User: How does a binder grip a patch of helix and loop where positive charges, small polar groups and hydrophobic side chains lie close together? That is the problem on this DUF3303 domain-containing protein from a Caldilineaceae bacterium.

Target: MKFLIVSKPRGSILQNASPEAIQQGKDMIQQGMDKGIIEAAYGLVSGGSVWVVNVDSNESLATWLRRYKFIYVHDVEVTPITDLNDLLDGYISHRS

Starting 88-residue minibinder: MSEIEILREKIEENLKILKKLIKLMKENKDLILDEDIEVFEDIVDYLEKDKNSDDDEIVKDAYEDSVDFVKLLILFLKNVVKKALKNQ

Expert: It has to cover nonpolar surface without stripping water from polar groups that then find no partner. Every structure and binding effect discussed here is computed, not measured. The starting binder is the first working design, and the model cannot place it reliably on the target.

User: What does E35A+F69E+L72A+N79L do to the binder?

Expert: It ranks worse. Helix 3 gives up two large hydrophobic side chains, Phe69 and Leu72, but neither version docks convincingly, so no contact explains the loss. The start remains the working design.

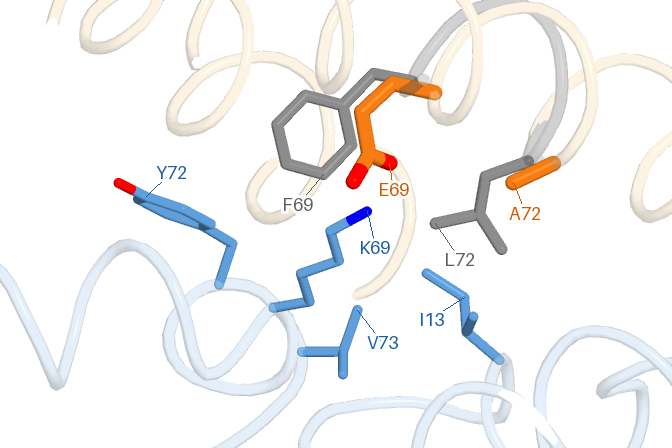
F69E and L72A near target Ile13, Lys69, Tyr72 and Val73, with old side chains gray, new ones orange and target residues blue. Dashes in these pictures mark polar contacts in a single prediction; a bond that most other predictions lack is treated as absent in the text.

User: And E38M+D65N+F69H+F76Y?

Expert: The ranking is essentially unchanged. Removing two acids and making two aromatic rings more polar leaves the binding mode unresolved, and the mutations are not kept.

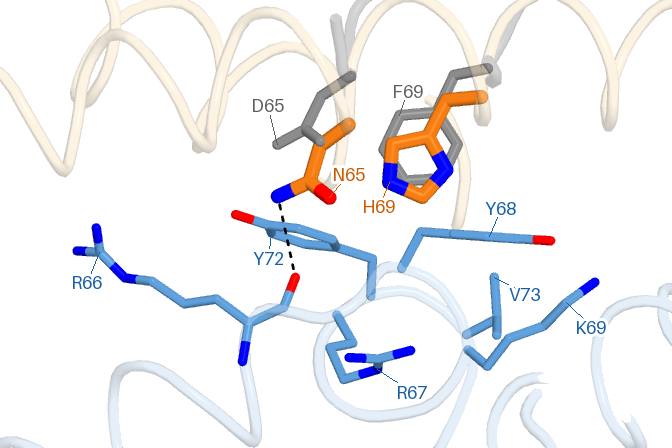
D65N and F69H beside target Arg66, Arg67, Lys69 and Tyr72.

User: What about E38D+D42E+A62I+D65S?

Expert: The model sees no real gain or loss. Two acids on helix 2 change length, while helix 3 gains bulk and sheds a charge, all without a dependable pose. The start stays.

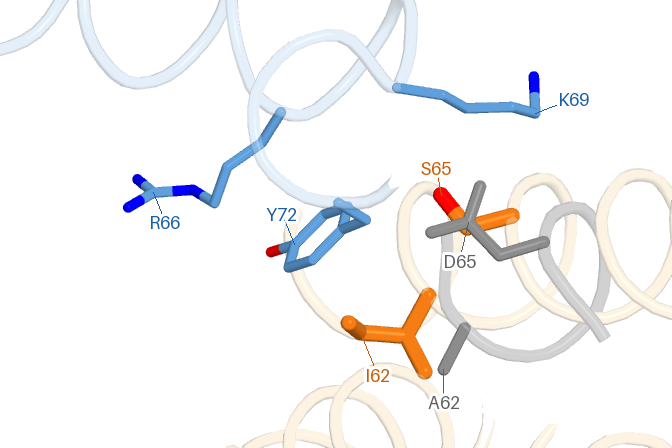
D65S and A62I with target Arg66, Lys69 and Tyr72.

User: How does L33W+E35N+D65N+K83R fare?

Expert: It ranks about level with the start and is set aside. The mutations put a tryptophan in a binder loop, turn two acids into amides and exchange one base for another, yet the placement is still uncertain.

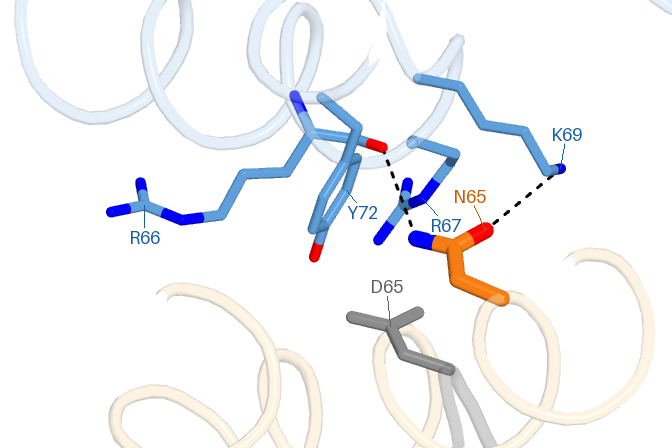
D65N near target Arg66, Arg67, Lys69 and Tyr72.

User: What happens with D36I+E38W+A62Y+D65K?

Expert: This is a predicted loss, so the start stays. Three acids disappear and a lysine arrives, which might suit a positively charged patch poorly, though there is no trustworthy pose to support that reading.

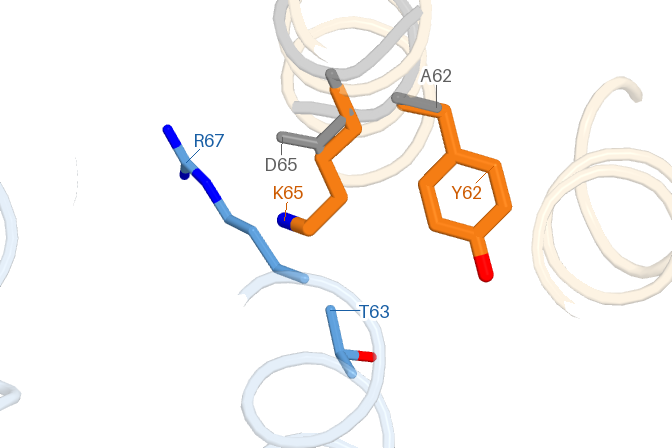
D65K and A62Y by target Thr63 and Arg67, with the old binder laid onto the new pose.

User: And D36A+D42E+D68P?

Expert: By the model, it is less likely to bind, and it is dropped. Proline lacks the backbone hydrogen that a helix uses, so Pro68 could disturb helix 3. Two acids also go, and without reliable contacts the cause stays open.

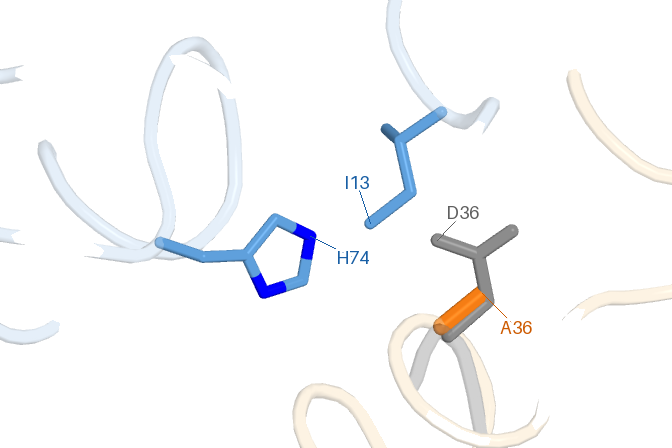
D36A near target Ile13 and His74, with the old binder laid onto the new pose.

User: What comes of E35L+I58W+D65P+F69L?

Expert: The prediction hardly moves, and the start stays. This set also puts a proline into helix 3, but when neither design has a settled pose, a level result says little about what the helix tolerates.

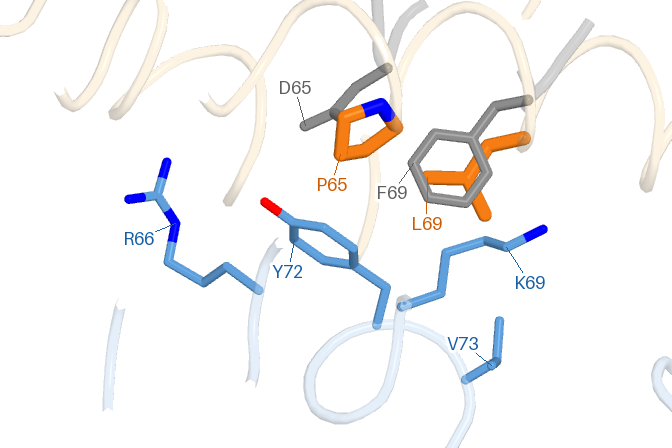
F69L and D65P with target Arg66, Lys69, Tyr72 and Val73.

User: How about E35M+I43L+F69Y?

Expert: It is expected to be a weaker binder and is discarded. Helix 2 loses a charge and reshapes an aliphatic side chain, and helix 3 gains a hydroxyl. No credible interface appears to show which matters.

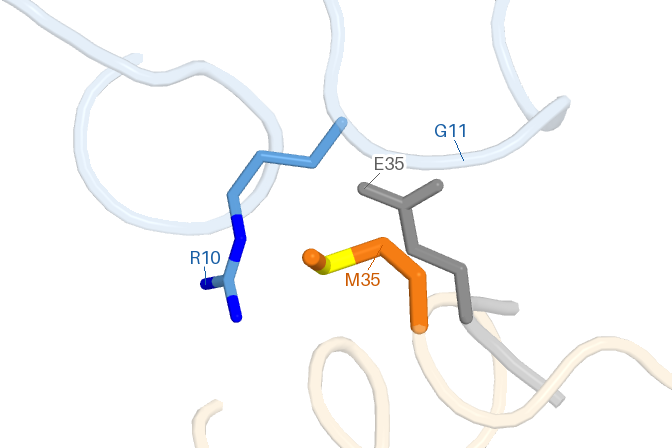
E35M beside target Arg10 and Gly11.

User: And V39W+D61Q+K83L?

Expert: That ranks below the start, which remains the working design. Helix 2 takes on a much larger side chain and helix 3 loses two charges, but the docking is again too uncertain to explain the result.

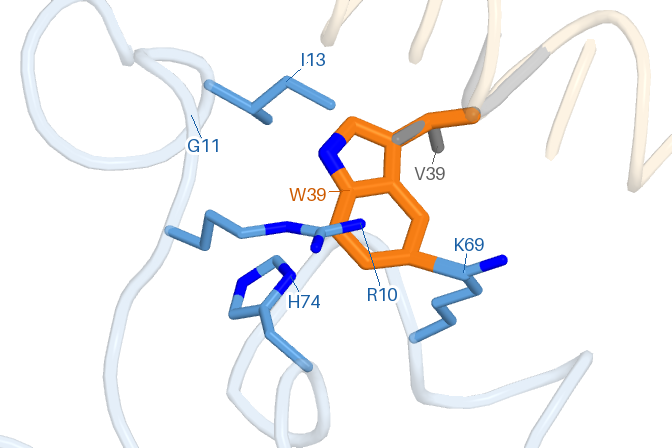
V39W among target Arg10, Gly11, Ile13, Lys69 and His74, with the old binder laid onto the new pose.

User: What does Y46I+V59I+L75D+F76I do?

Expert: It brings a large predicted gain and becomes the working design, now with a well-defined pose. On helix 2, the binder's Ile46 rests against target Ile71 and Tyr72. On helix 3, Ile76 meets target Ile13 and Asn16, and Asp75 hydrogen-bonds to target Ser18, including its backbone. Ile59 makes no consistent contact.

Trimming two aromatics to isoleucine may let the helices seat more closely, while aspartate offers hydrogen bonds that leucine's side chain cannot. The four arrive together, so none can take the credit alone.

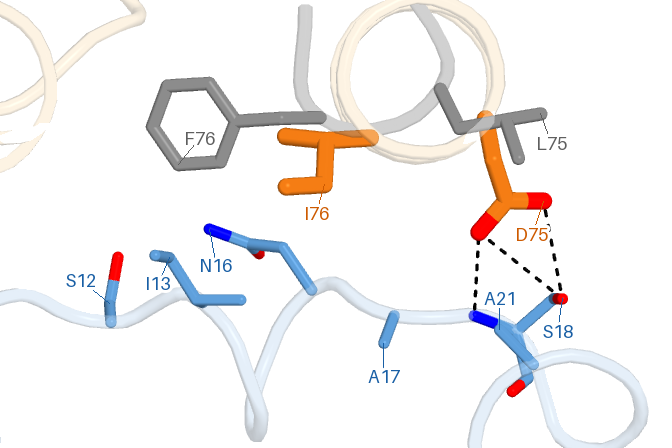
F76I and L75D with target Ile13, Asn16, Ala17 and Ser18.

User: From there, what about V39I+D50K+D61R+I76P?

Expert: The modelled interface deteriorates sharply and loses its defined pose, so the round is rejected. The binder's Asp50 and Asp61 had formed salt bridges with target Arg66 and Arg67, respectively, and making them positive probably turns attraction into repulsion. Proline may also distort the helix where Ile76 met target Ile13 and Asn16, and the enlarged Val39 had been touching target Arg10.

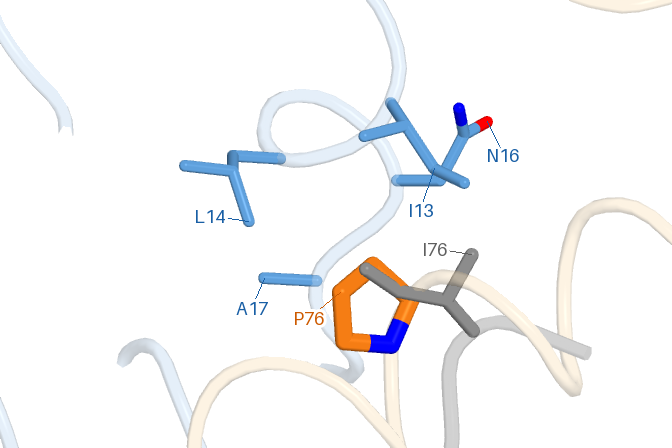
I76P near target Ile13, Leu14, Asn16 and Ala17.

User: And I43L+I58E+I76H?

Expert: It ranks far worse, no longer docks reliably and is not kept. All three isoleucines had touched the target: Ile43 at Tyr72, Ile58 at Arg66, and Ile76 at Ile13 and Asn16. Glutamate near arginine sounds attractive, but arginine also has a hydrocarbon stem that Ile58 may have been covering. The changed shapes at 43 and 76 could equally be responsible.

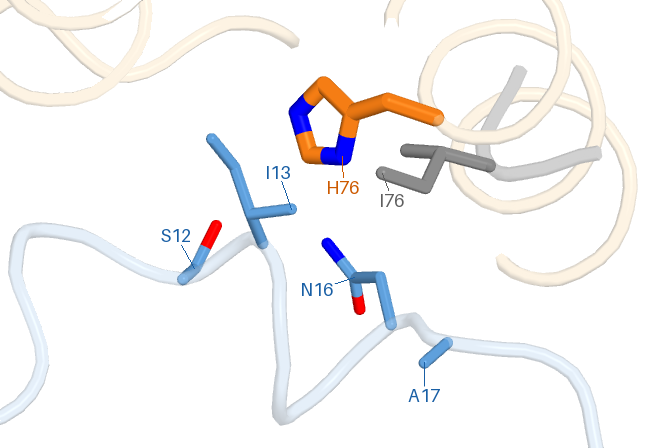
I76H beside target Ser12, Ile13, Asn16 and Ala17.

User: What is the result of D50L+S66T+K71E?

Expert: The modelled interface improves, and this becomes the working design. Binder position 50 trades its salt bridge with target Arg66 for leucine packing against target Tyr72. Covering more of that ring plausibly outweighs the lost charge pair. Positions 66 and 71 of the binder have no consistent target contact before or after, though they could contribute indirectly, with Glu71 making the binder more negative.

Other contacts shift too. The binder's Glu35 gains target Gly11, and Leu72 gains Ala17. Ile46 leaves target Ile71, Phe69 leaves Lys69, and Asp75 loses its bond to the Ser18 backbone.

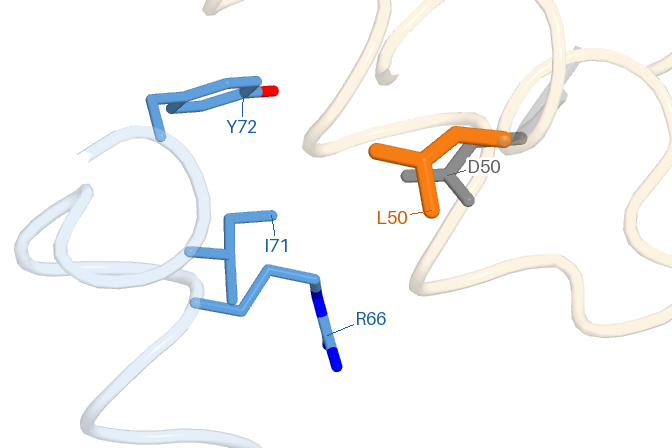
D50L with target Arg66, Ile71 and Tyr72.

User: How does D36M+F40M+D65E compare?

Expert: The predicted loss is large, the pose becomes unreliable, and the working design stays. The binder's Asp36 had hydrogen-bonded to target Ser12, backbone included, which methionine cannot reproduce. Phe40 had lain against target Ile13. Asp65 had both paired with target Lys69 and hydrogen-bonded to Tyr72. Glutamate keeps that charge, but its extra carbon may misplace it.

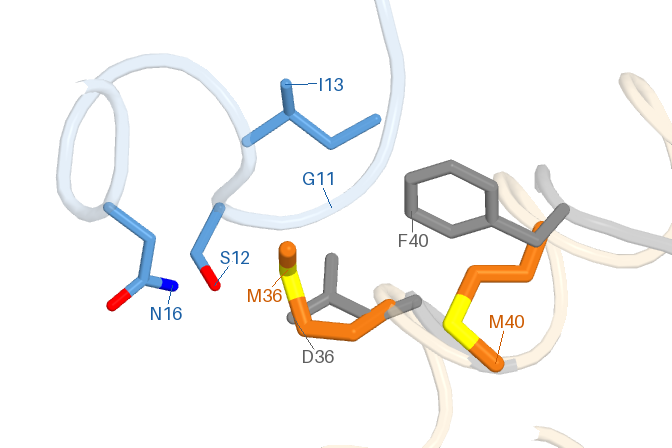
D36M and F40M near target Gly11, Ser12, Ile13 and Asn16, with the variant laid onto the earlier design's pose.

User: What about I46L+L50E+I58V+L72M?

Expert: It is expected to be a much weaker binder and is dropped. The binder's Leu46 still reaches target Tyr72, but Glu50 leaves the ring for a salt bridge with Arg66, and Leu47 loses the ring too. The shorter Val58 no longer holds target Arg66. Where Leu72 had fitted against target Ile13 and Ala17, Met72 only grazes Ile13 and Lys69.

Polar contacts rearrange. Binder Asp36, Glu64 and Asp65 gain links to target Asn16, Arg67 and Arg66, respectively, while Glu38 and Glu57 lose their bridges to Arg10 and Arg67. The new polar links apparently cannot make up for the lost packing.

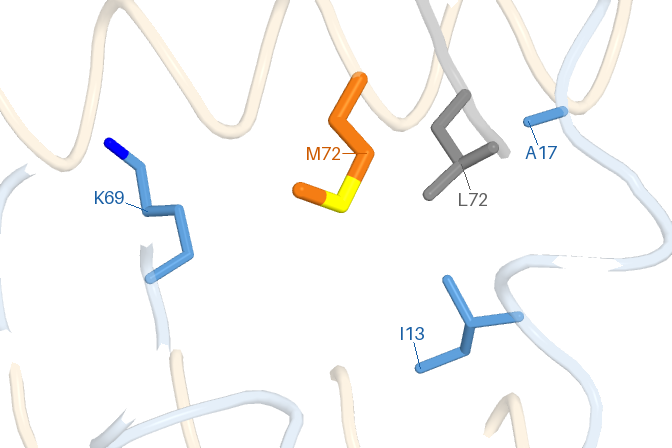
L72M with target Ile13, Ala17 and Lys69.

User: And E35D+E57D+F69H+I76K?

Expert: The model makes it far less likely to bind and cannot place it securely, so nothing is carried forward. The binder's Glu35 had lain along target Arg10 and Gly11, and Glu57 had paired with Arg67. Shorter aspartates may fall out of reach. Phe69 against target Tyr72 and Ile76 against Asn16 also become more polar, which could weaken both contacts.

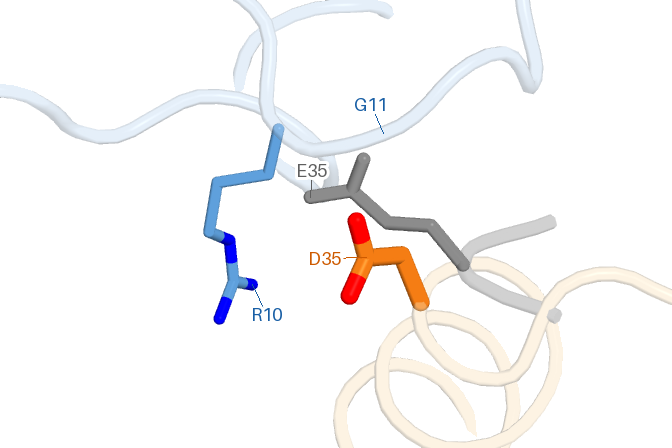
E35D beside target Arg10 and Gly11.

User: What does D36K+D61Y+F69Y do?

Expert: It ranks far worse, with no settled pose, and is rejected. Lysine cannot accept the hydrogen bonds that binder Asp36 probably took from target Ser12. Tyrosine removes the charge with which Asp61 bridged both target Arg66 and Arg67. Phe69, next to target Tyr72, gains a hydroxyl, though its share of the loss cannot be separated.

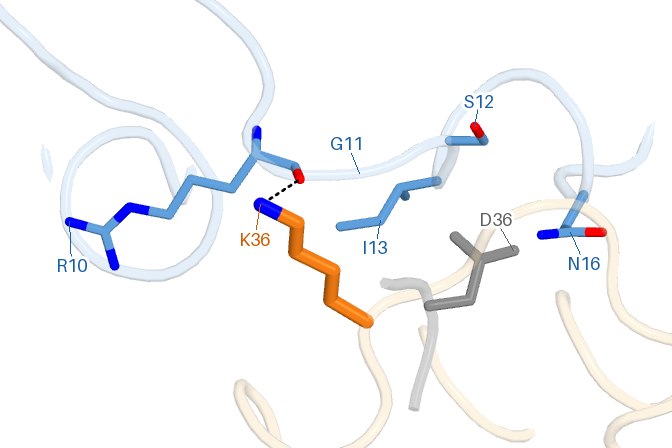
D36K among target Arg10, Gly11, Ser12, Ile13 and Asn16.

User: Which design comes out best overall?

Expert: The one carrying Y46I+V59I+L75D+F76I and D50L+S66T+K71E. It ranks far above the start and has a confidently predicted interface.

Final sequence: MSEIEILREKIEENLKILKKLIKLMKENKDLILDEDIEVFEDIVDILEKLKNSDDDEIIKDAYEDTVDFVELLIDILKNVVKKALKNQ

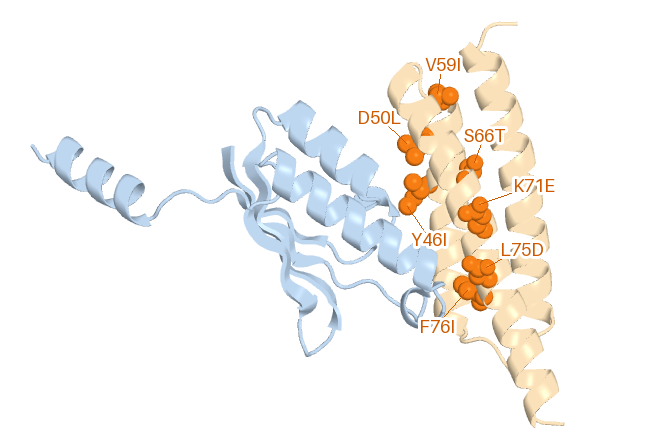
The whole final complex, with the target pale blue, the binder pale orange and side chains that differ from the start as orange spheres.

User: So what does this target want from a binder?

Expert: The predictions favor two hydrophobic clusters bordered by acids, all on helices 2 and 3. The binder's Ile43, Ile46, Leu47, Leu50 and Phe69 surround target Tyr72. Val39, Phe40 and Leu72 cover target Ile13, with Ile76 against nearby Asn16. Ile58 adds nonpolar contact with target Arg66.

Around these, the model favors carboxylates: binder Glu38 for target Arg10, Glu57 for Arg67, Asp61 for Arg66 and Arg67, and Asp65 and Asp68 for Lys69. Binder Asp36 hydrogen-bonds to target Ser12, and Asn79 to the Asn16 backbone.

The predictions argue against replacing those acids with positive or neutral residues, putting charges or proline at the packing positions, and choosing a salt bridge over leucine at binder position 50. Even similar side chains deserve caution where length or branching may set the fit. Because every round changes several residues, these preferences are inferences from combinations.